Target, the Arc-like DNA binding domain-containing protein from Rhizobium (possibly one domain of it): MTDQSPSRSLDKIIIRLPDGLKERIRRVAEKNDRSVNAELLVLLEKTYPSETIIDEYVRDIADLVKSYPDDQQKELWRSIVDRIKSFSQETS
Starting binder, an 87-residue minibinder: GKKKFSKALKAFLEFLIKIFERFVKLMKKNPDKKYSKEKKKKFKELINKLAEVVEEIEDSDDDEDNEKKLLEVKNLLIELYKIIQNQ

The two are predicted to dock like this:
């Protein structure tokens, strides 16, 4: 009897959910027009971002700023700078 | 329009807030005060550098140079994320 190599499959984990949580996740997923699995993946990718996801964060904001008129772009970048600086103040 | 910028900004800042909150938790859990002091210094240096690089983008009209600065922003975020992963 020949043993076949495992076919390509995604990694998985199995979690047990306390009462009511599955239903709450399902309702949120429906509001977001996606499956429960997709809803959980969004949360997991936010919590444990790859370098690709971090690159997407940077490029998304840069691309969006570029879509605005030139006279507004400086104001948008300044608001980002101000928010970043607030984290530095919190460390002292 | 402006609501899409608010969404992208929110995602970016939520990531920074998450990094900051995780960093605070890690510093509370590590009893070695020399280690904590070094990590706090590095973290603050990276945050300050990040703010400086974004200010340079704000002040510049040079698209090619700004692409290099965006790459630097990405690298700084990766460094910050590595600090909170590397205990």
């Amino acid at each position: 009897m020949t043993d076949q190599s495992p076919s390509r499959s995604l990694d998985k984990i199995i979690i047990r959910l306390p009462d009511g949580l599955k239903e709450r996740i399902r309702r949120v997923a429906e509001k977001n027009d996606r499956s429960v699995n997709a809803e959980l993946l969004v949360l997991l990718e936010k919590t444990y971002p790859s370098e690709t996801i971090i690159d997407e964060y940077v490029r998304d904001i840069a691309d969006l700023v570029k879509s605005y008129p030139d006279d507004q772009q400086k104001e948008l970048w300044r608001s980002i700078v101000d928010r970043i600086k607030s984290f530095s103040q919190e460390t002292s | 329009g402006k609501k899409k910028f608010s969404k992208a900004l929110k995602a970016f800042l939520e990531f920074l807030i998450k990094i900051f909150e995780r960093f605070v938790k890690l510093m509370k859990k590590n009893p070695d005060k020399k280690y904590s002091k070094e990590k706090k210094k590095k973290f603050k240096e990276l945050i300050n550098k990040l703010a400086e690089v974004v200010e340079e983008i704000e002040d510049s009209d040079d698209d090619e140079d700004n692409e290099k600065k965006l790459l630097e922003v990405k690298n700084l975020l990766i460094e910050l994320y590595k600090i909170i992963q590397n205990q």

The modelled site on the target is mostly helical. Its greasy and aromatic residues include I54, Y57, I61, L64, L76, W77, I80, I84 and F87. Basic residues sit among them (R59, K66, K74, R78, R83, K85), with a few acidic ones (E51, D55, D60), and Y48, P49 and Y68 lie in loops. The binder has three helices to set against this surface. Every structure and every outcome described here is computed; none has been measured. The starting binder has no reliable predicted placement on the target, so it offers no contacts to reason from. It serves as the first template, and each design is compared with the best one before it.

The first design carries A8M in the binder's helix 1 and D63Q in helix 3. It ranks lower than the template, which stays as it is. Neither version has a trustworthy pose, so contacts cannot explain the drop. One possible reason is that glutamine gives up a negative charge that could suit a target surface rich in lysine and arginine.

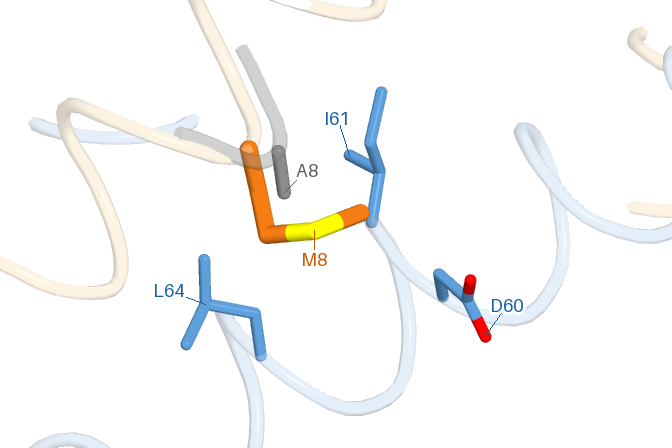
Close-up of A8M, with the old binder side chain in gray, the new one in orange and the target's D60, I61 and L64 in blue. Dashes in these pictures mark polar contacts in a single prediction; the discussion ignores those that don't recur across predictions.

Next come I57Y in helix 2 and L70W in helix 3, both exchanges of an aliphatic side chain for a larger aromatic one. The pair is disfavored by the calculation, and the template is kept. Again there is no dependable pose before or after. The added bulk may be hard to accommodate, but the model does not show where.

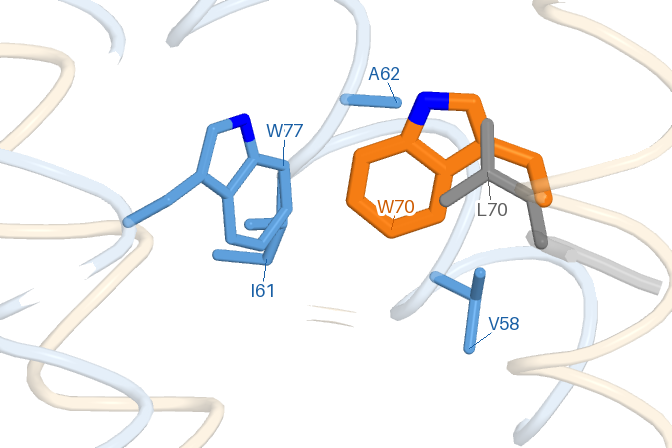
Close-up of L70W with the target's V58, I61, A62 and W77.

The third design combines L9Y and F12L in helix 1 with K44A in helix 2. Together they are predicted to be harmful, so none is carried forward. The pose remains uncertain, and the three effects cannot be separated. F12L does shrink an aromatic side chain and L9Y adds a polar hydroxyl, and either could weaken a greasy contact.

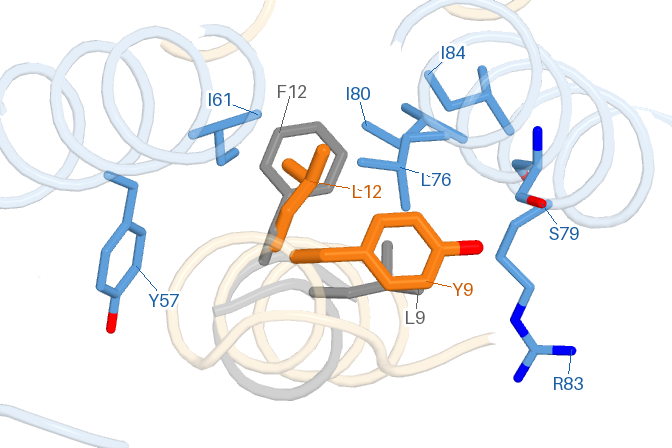
Close-up of L9Y and F12L with the target's Y57, I61, L76, S79, I80, R83 and I84.

I17A and F20Y, both in helix 1, follow. This pair is predicted to be harmless: it scores about level with the template, which is retained. With no settled pose on either side, the contacts give no reason for the tie, and it says little about what either position needs.

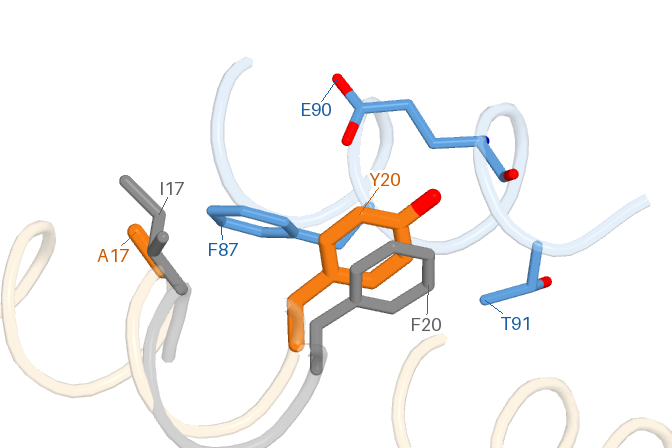
Close-up of F20Y and I17A with the target's F87, E90 and T91.

L16H in helix 1 is paired with L50F in helix 2. The design scores below the template, and both leucines stay. No confident placement exists to explain it. Histidine is more polar than leucine, which may cost something if position 16 faces a greasy surface, though L50F could equally be responsible.

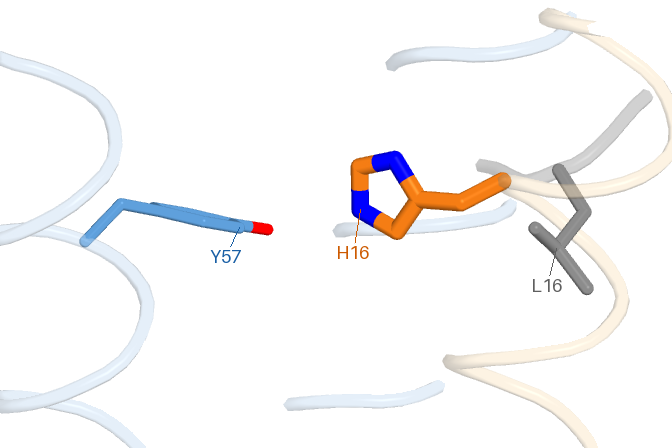
Close-up of L16H with the target's Y57, the old binder laid onto the new pose.

The sixth design brings A8P and K18N in helix 1 together with Y81F in helix 3. It ranks far higher than the template and replaces it, so all three substitutions are carried forward. A confident pose now appears. P8 rests against the target's D60 and L64, F81 lies against the target's P49, and N18 makes only light contact with the target's K46. Losing the tyrosine hydroxyl may suit the greasy face of P49, but nothing isolates which of the three matters most.

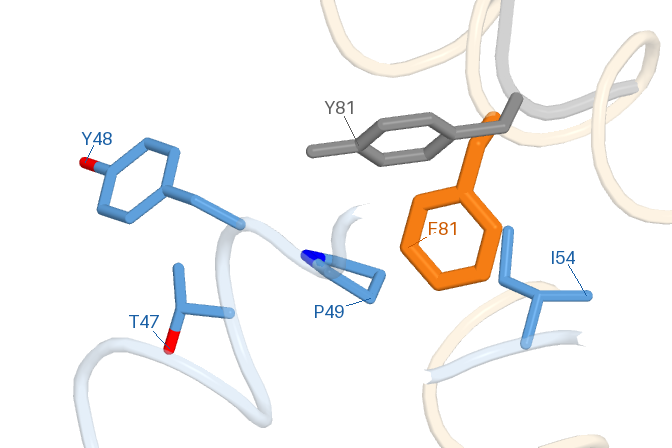
Close-up of Y81F with the target's T47, Y48, P49 and I54.

R22L in helix 1 and E58A in helix 2 are tried on this new template. The calculation favors the pair, and both are kept. R22 had bonded to the backbone of the target's T47 and packed on that residue; L22 keeps only the packing. E58 had touched the target's K74, W77 and R78, with a salt bridge to R78, while A58 touches W77 alone. Nearby, E55 shifts from the target's V81 to R78, D59 forms a salt bridge with K74, and N18 bonds through its side chain to the backbone of K46. These gains may offset the lost bonds, though the contacts do not settle it.

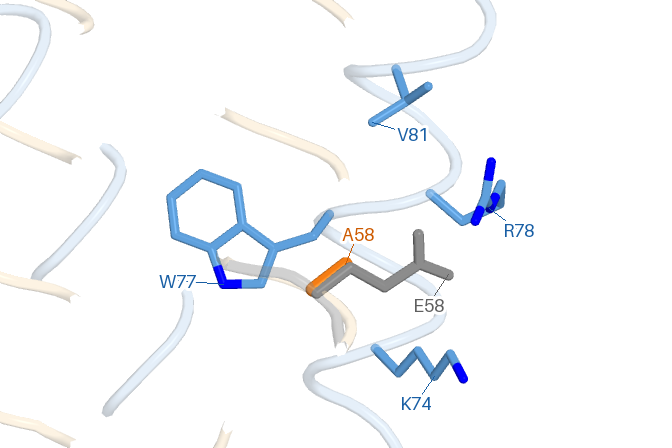
Close-up of E58A with the target's K74, W77, R78 and V81.

F5Y, in the loop before helix 1, is joined with L22N. The design is predicted to destabilize the complex, so F5 and L22 remain. Y5 still packs on the target's L76, as F5 did, but N22 loses the steady contact that L22 had with T47. F15 gains packing on the target's I54. The likeliest reason is that asparagine is too short and polar to replace leucine's packing.

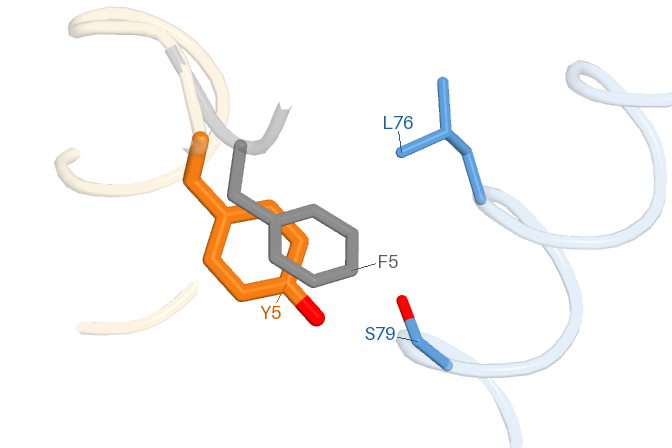
Close-up of F5Y with the target's L76 and S79.

The ninth design alters F23N in helix 1, and E67Y and Q85R in helix 3. It ranks far lower, and the confident pose disappears; the template is unchanged. In that template F23 packs on the target's T91, E67 forms a salt bridge with R59, and Q85 lightly touches T47, Y48 and P49. Replacing E67 removes the negative charge opposite R59, a plausible part of the loss, but the three changes are not separated.

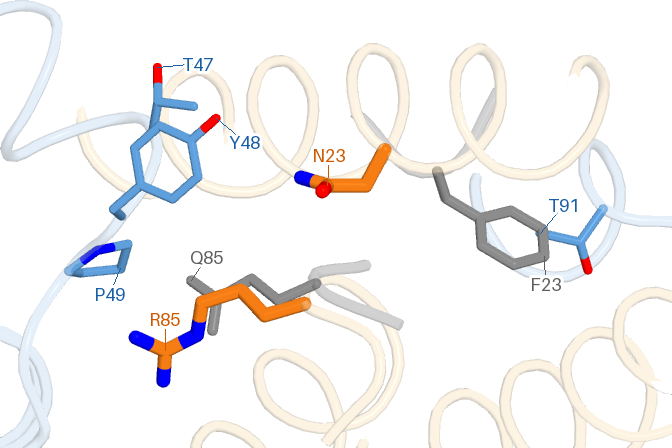
Close-up of Q85R and F23N with the target's T47, Y48, P49 and T91.

L9F and I17K sit two turns apart in helix 1. Together they are predicted to stabilize the complex, and both join the template. L9 touched the target's I61 and I80; F9 also reaches L64 and L76, probably because the ring is larger. K17 keeps I17's contact with the target's F87 but drops the one with R83. F20 exchanges the target's E90 for S88, while F43 loses T91 and K44 loses a hydrogen bond to S92. The design therefore scores better despite several contacts given up at the edge.

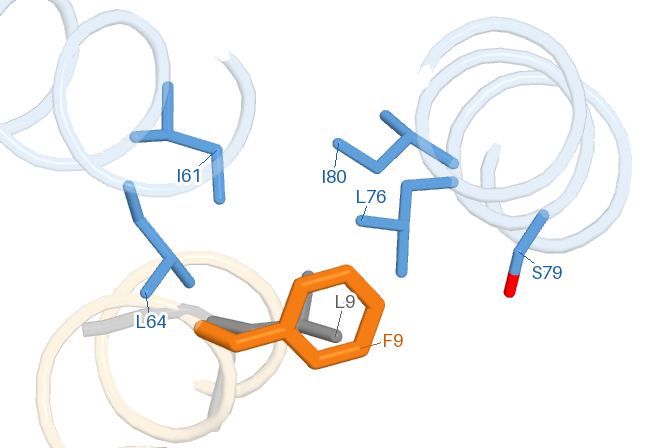
Close-up of L9F with the target's I61, L64, L76, S79 and I80.

V24F in helix 1 is combined with F81Y and Q85R in helix 3. This trio is predicted to be harmful, and the template stands. F24 adds the target's E90 to the existing contact with T91. Y81 keeps P49 and I54 and gains a hydrogen bond to the backbone of the target's K46, while R85 packs on Y48. More contact does not mean a better rank here. Arginine's positive charge so near K46 may be unwelcome, but the contacts alone do not explain the result.

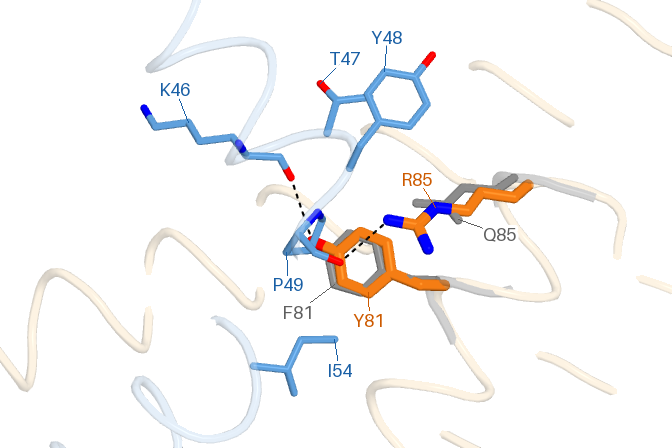
Close-up of F81Y and Q85R with the target's K46, T47, Y48, P49 and I54.

F15L in helix 1 and A58K in helix 2 make up the next design. It scores far below the template, and neither is kept. L15 gives up the target's Y57 for D60 and I61. K58 spreads over the target's K74, W77 and R78, where A58 met only W77. Around them, F9 loses L64, E55 loses R78, and D59 loses its salt bridge with K74. A lysine set beside K74 and R78 probably suffers from like charges, although F15L may share the blame.

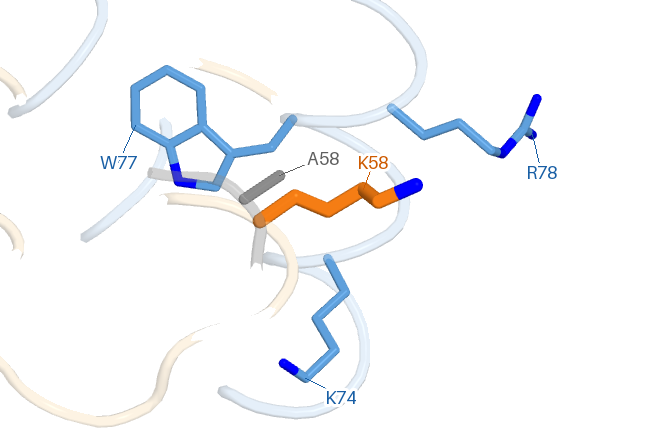
Close-up of A58K with the target's K74, W77 and R78.

F15Y and I57V are both mild changes in size, in helix 1 and helix 2. Even so, the design is strongly disfavored by the calculation, and F15 and I57 stay. Y15 still packs on the target's Y57, and V57 still packs on W77. Elsewhere I47 gains I84 and S88, and F20 moves from S88 to E90, while K17 loses F87 and E55 loses R78. The direct contacts survive, so the size of the drop is not well explained; the new hydroxyl at position 15 may be poorly placed among greasy neighbors.

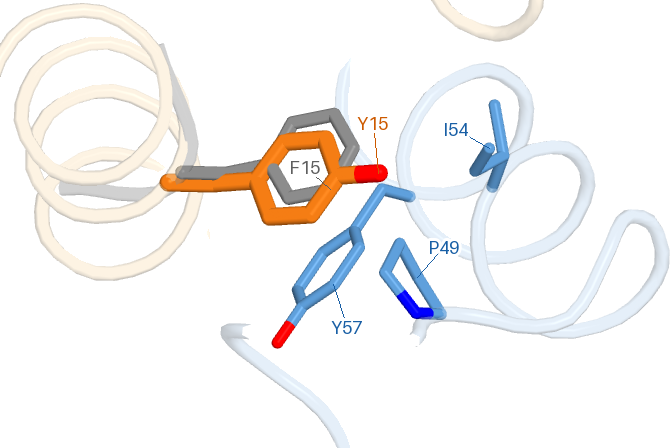
Close-up of F15Y with the target's P49, I54 and Y57.

K4E, in the loop before helix 1, is paired with L13I in the helix. The design ranks higher than the template, and both substitutions are carried forward. K4 had no steady contact, whereas E4 packs on the target's L76. I13 keeps L13's packing on R83 and adds F87. F9 loses L64 in exchange. Swapping a positive for a negative charge may also suit this basic target, though no salt bridge is seen at E4.

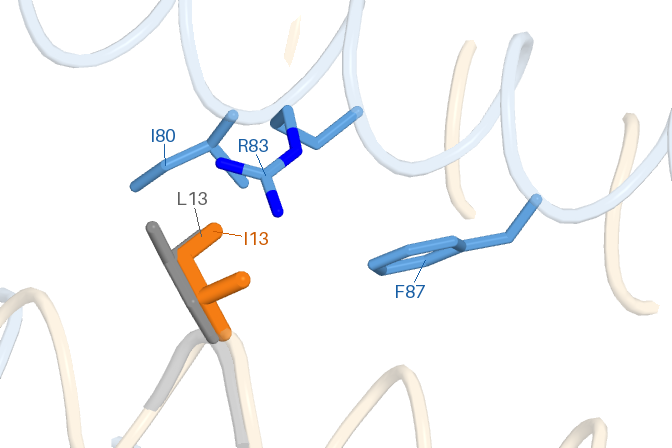
Close-up of L13I with the target's I80, R83 and F87.

S6A and P8A lie at the start of the binder, the first in the loop and the second in helix 1. Together they are predicted to be unhelpful, scoring below the template, so S6 and P8 remain. A8 still packs on the target's L64, but A6 loses the light touch S6 had there. F5 gains L64 while F9 loses L76. Alanine's smaller side chain may give a weaker contact than proline's, but the pair is not separated.

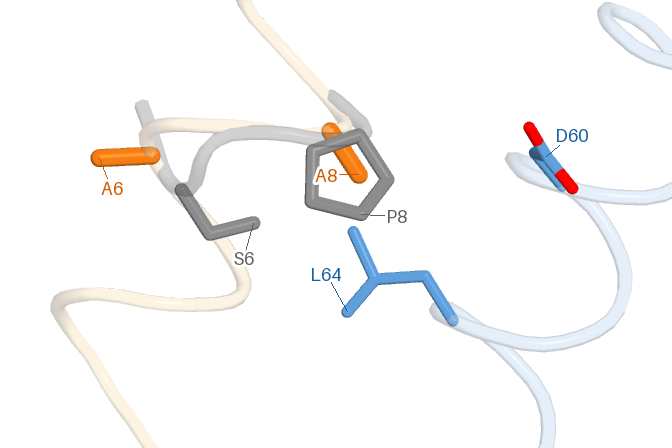
Close-up of P8A and S6A with the target's D60 and L64.

K17Y and F20L in helix 1 are tried with Q85V in helix 3. The design ranks far below the template, and the confident pose is lost. In the template K17 packs on the target's F87, F20 packs on F87, S88 and T91, and Q85 packs on Y48 while its side chain bonds to the backbone of T47. Valine cannot make that hydrogen bond, and leucine lacks the ring of phenylalanine. Either could contribute.

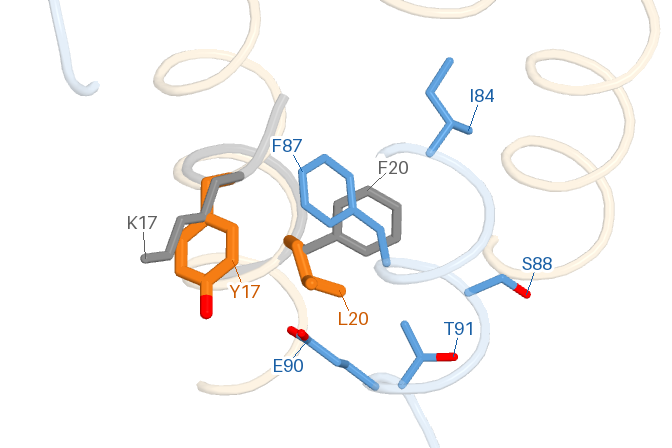
Close-up of F20L and K17Y with the target's I84, F87, S88, E90 and T91.

The best design overall is therefore the template that gained K4E/L13I. It carries K4E, A8P, L9F, L13I, I17K, K18N, R22L, E58A and Y81F, ranks far above the starting binder, and has a confident predicted interface: GKKEFSKPFKAFIEFLKNIFELFVKLMKKNPDKKYSKEKKKKFKELINKLAEVVEEIADSDDDEDNEKKLLEVKNLLIELFKIIQNQ

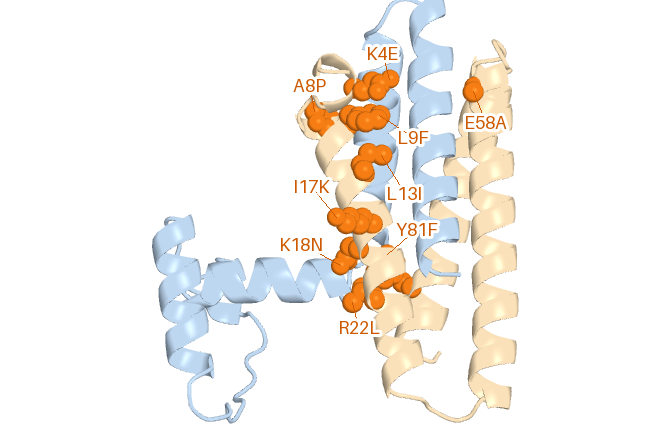
The whole final complex, target in pale blue and binder in pale orange, with the side chains that differ from the start as orange spheres.

What the predictions favor for this target is a greasy helix 1 laid along its hydrophobic surface. F9, F12 and I13 cover the target's I61, L76, I80, R83 and F87 between them; F15 meets Y57, L16 meets I84 and F87, and F20 reaches F87, S88 and T91. Phenylalanine looks the safest choice at 15, since leucine and tyrosine both rank far lower there, each with a partner change. At 9 it is favored over leucine, again in a pair. Position 22 does better with leucine than with arginine or asparagine in the combinations tried, and proline at 8 appears in the better design both times it is compared with alanine.

Helix 2 needs to fit around the target's W77. V54, I57 and a small A58 pack there, while E55 and D59 pair with R78 and K74. A lysine at 58 is best avoided beside those two basic residues.

Helix 3 wants greasy side chains at L70, V73, L77, I78 and F81, facing the target's P49, I54, V58 and W77. Acids at D63 and E67 answer K66 and R59, and designs that remove either one rank lower. Q85 holds the backbone of T47, and both arginine and valine there appear only in losing combinations.

Most of these lessons come from substitutions made together, so they are leads to separate one at a time, not settled rules. Extra contacts are also a weak guide on their own: the predictions favor greasy packing along helix 1, negative charge where the target is basic, and little added bulk or positive charge near W77.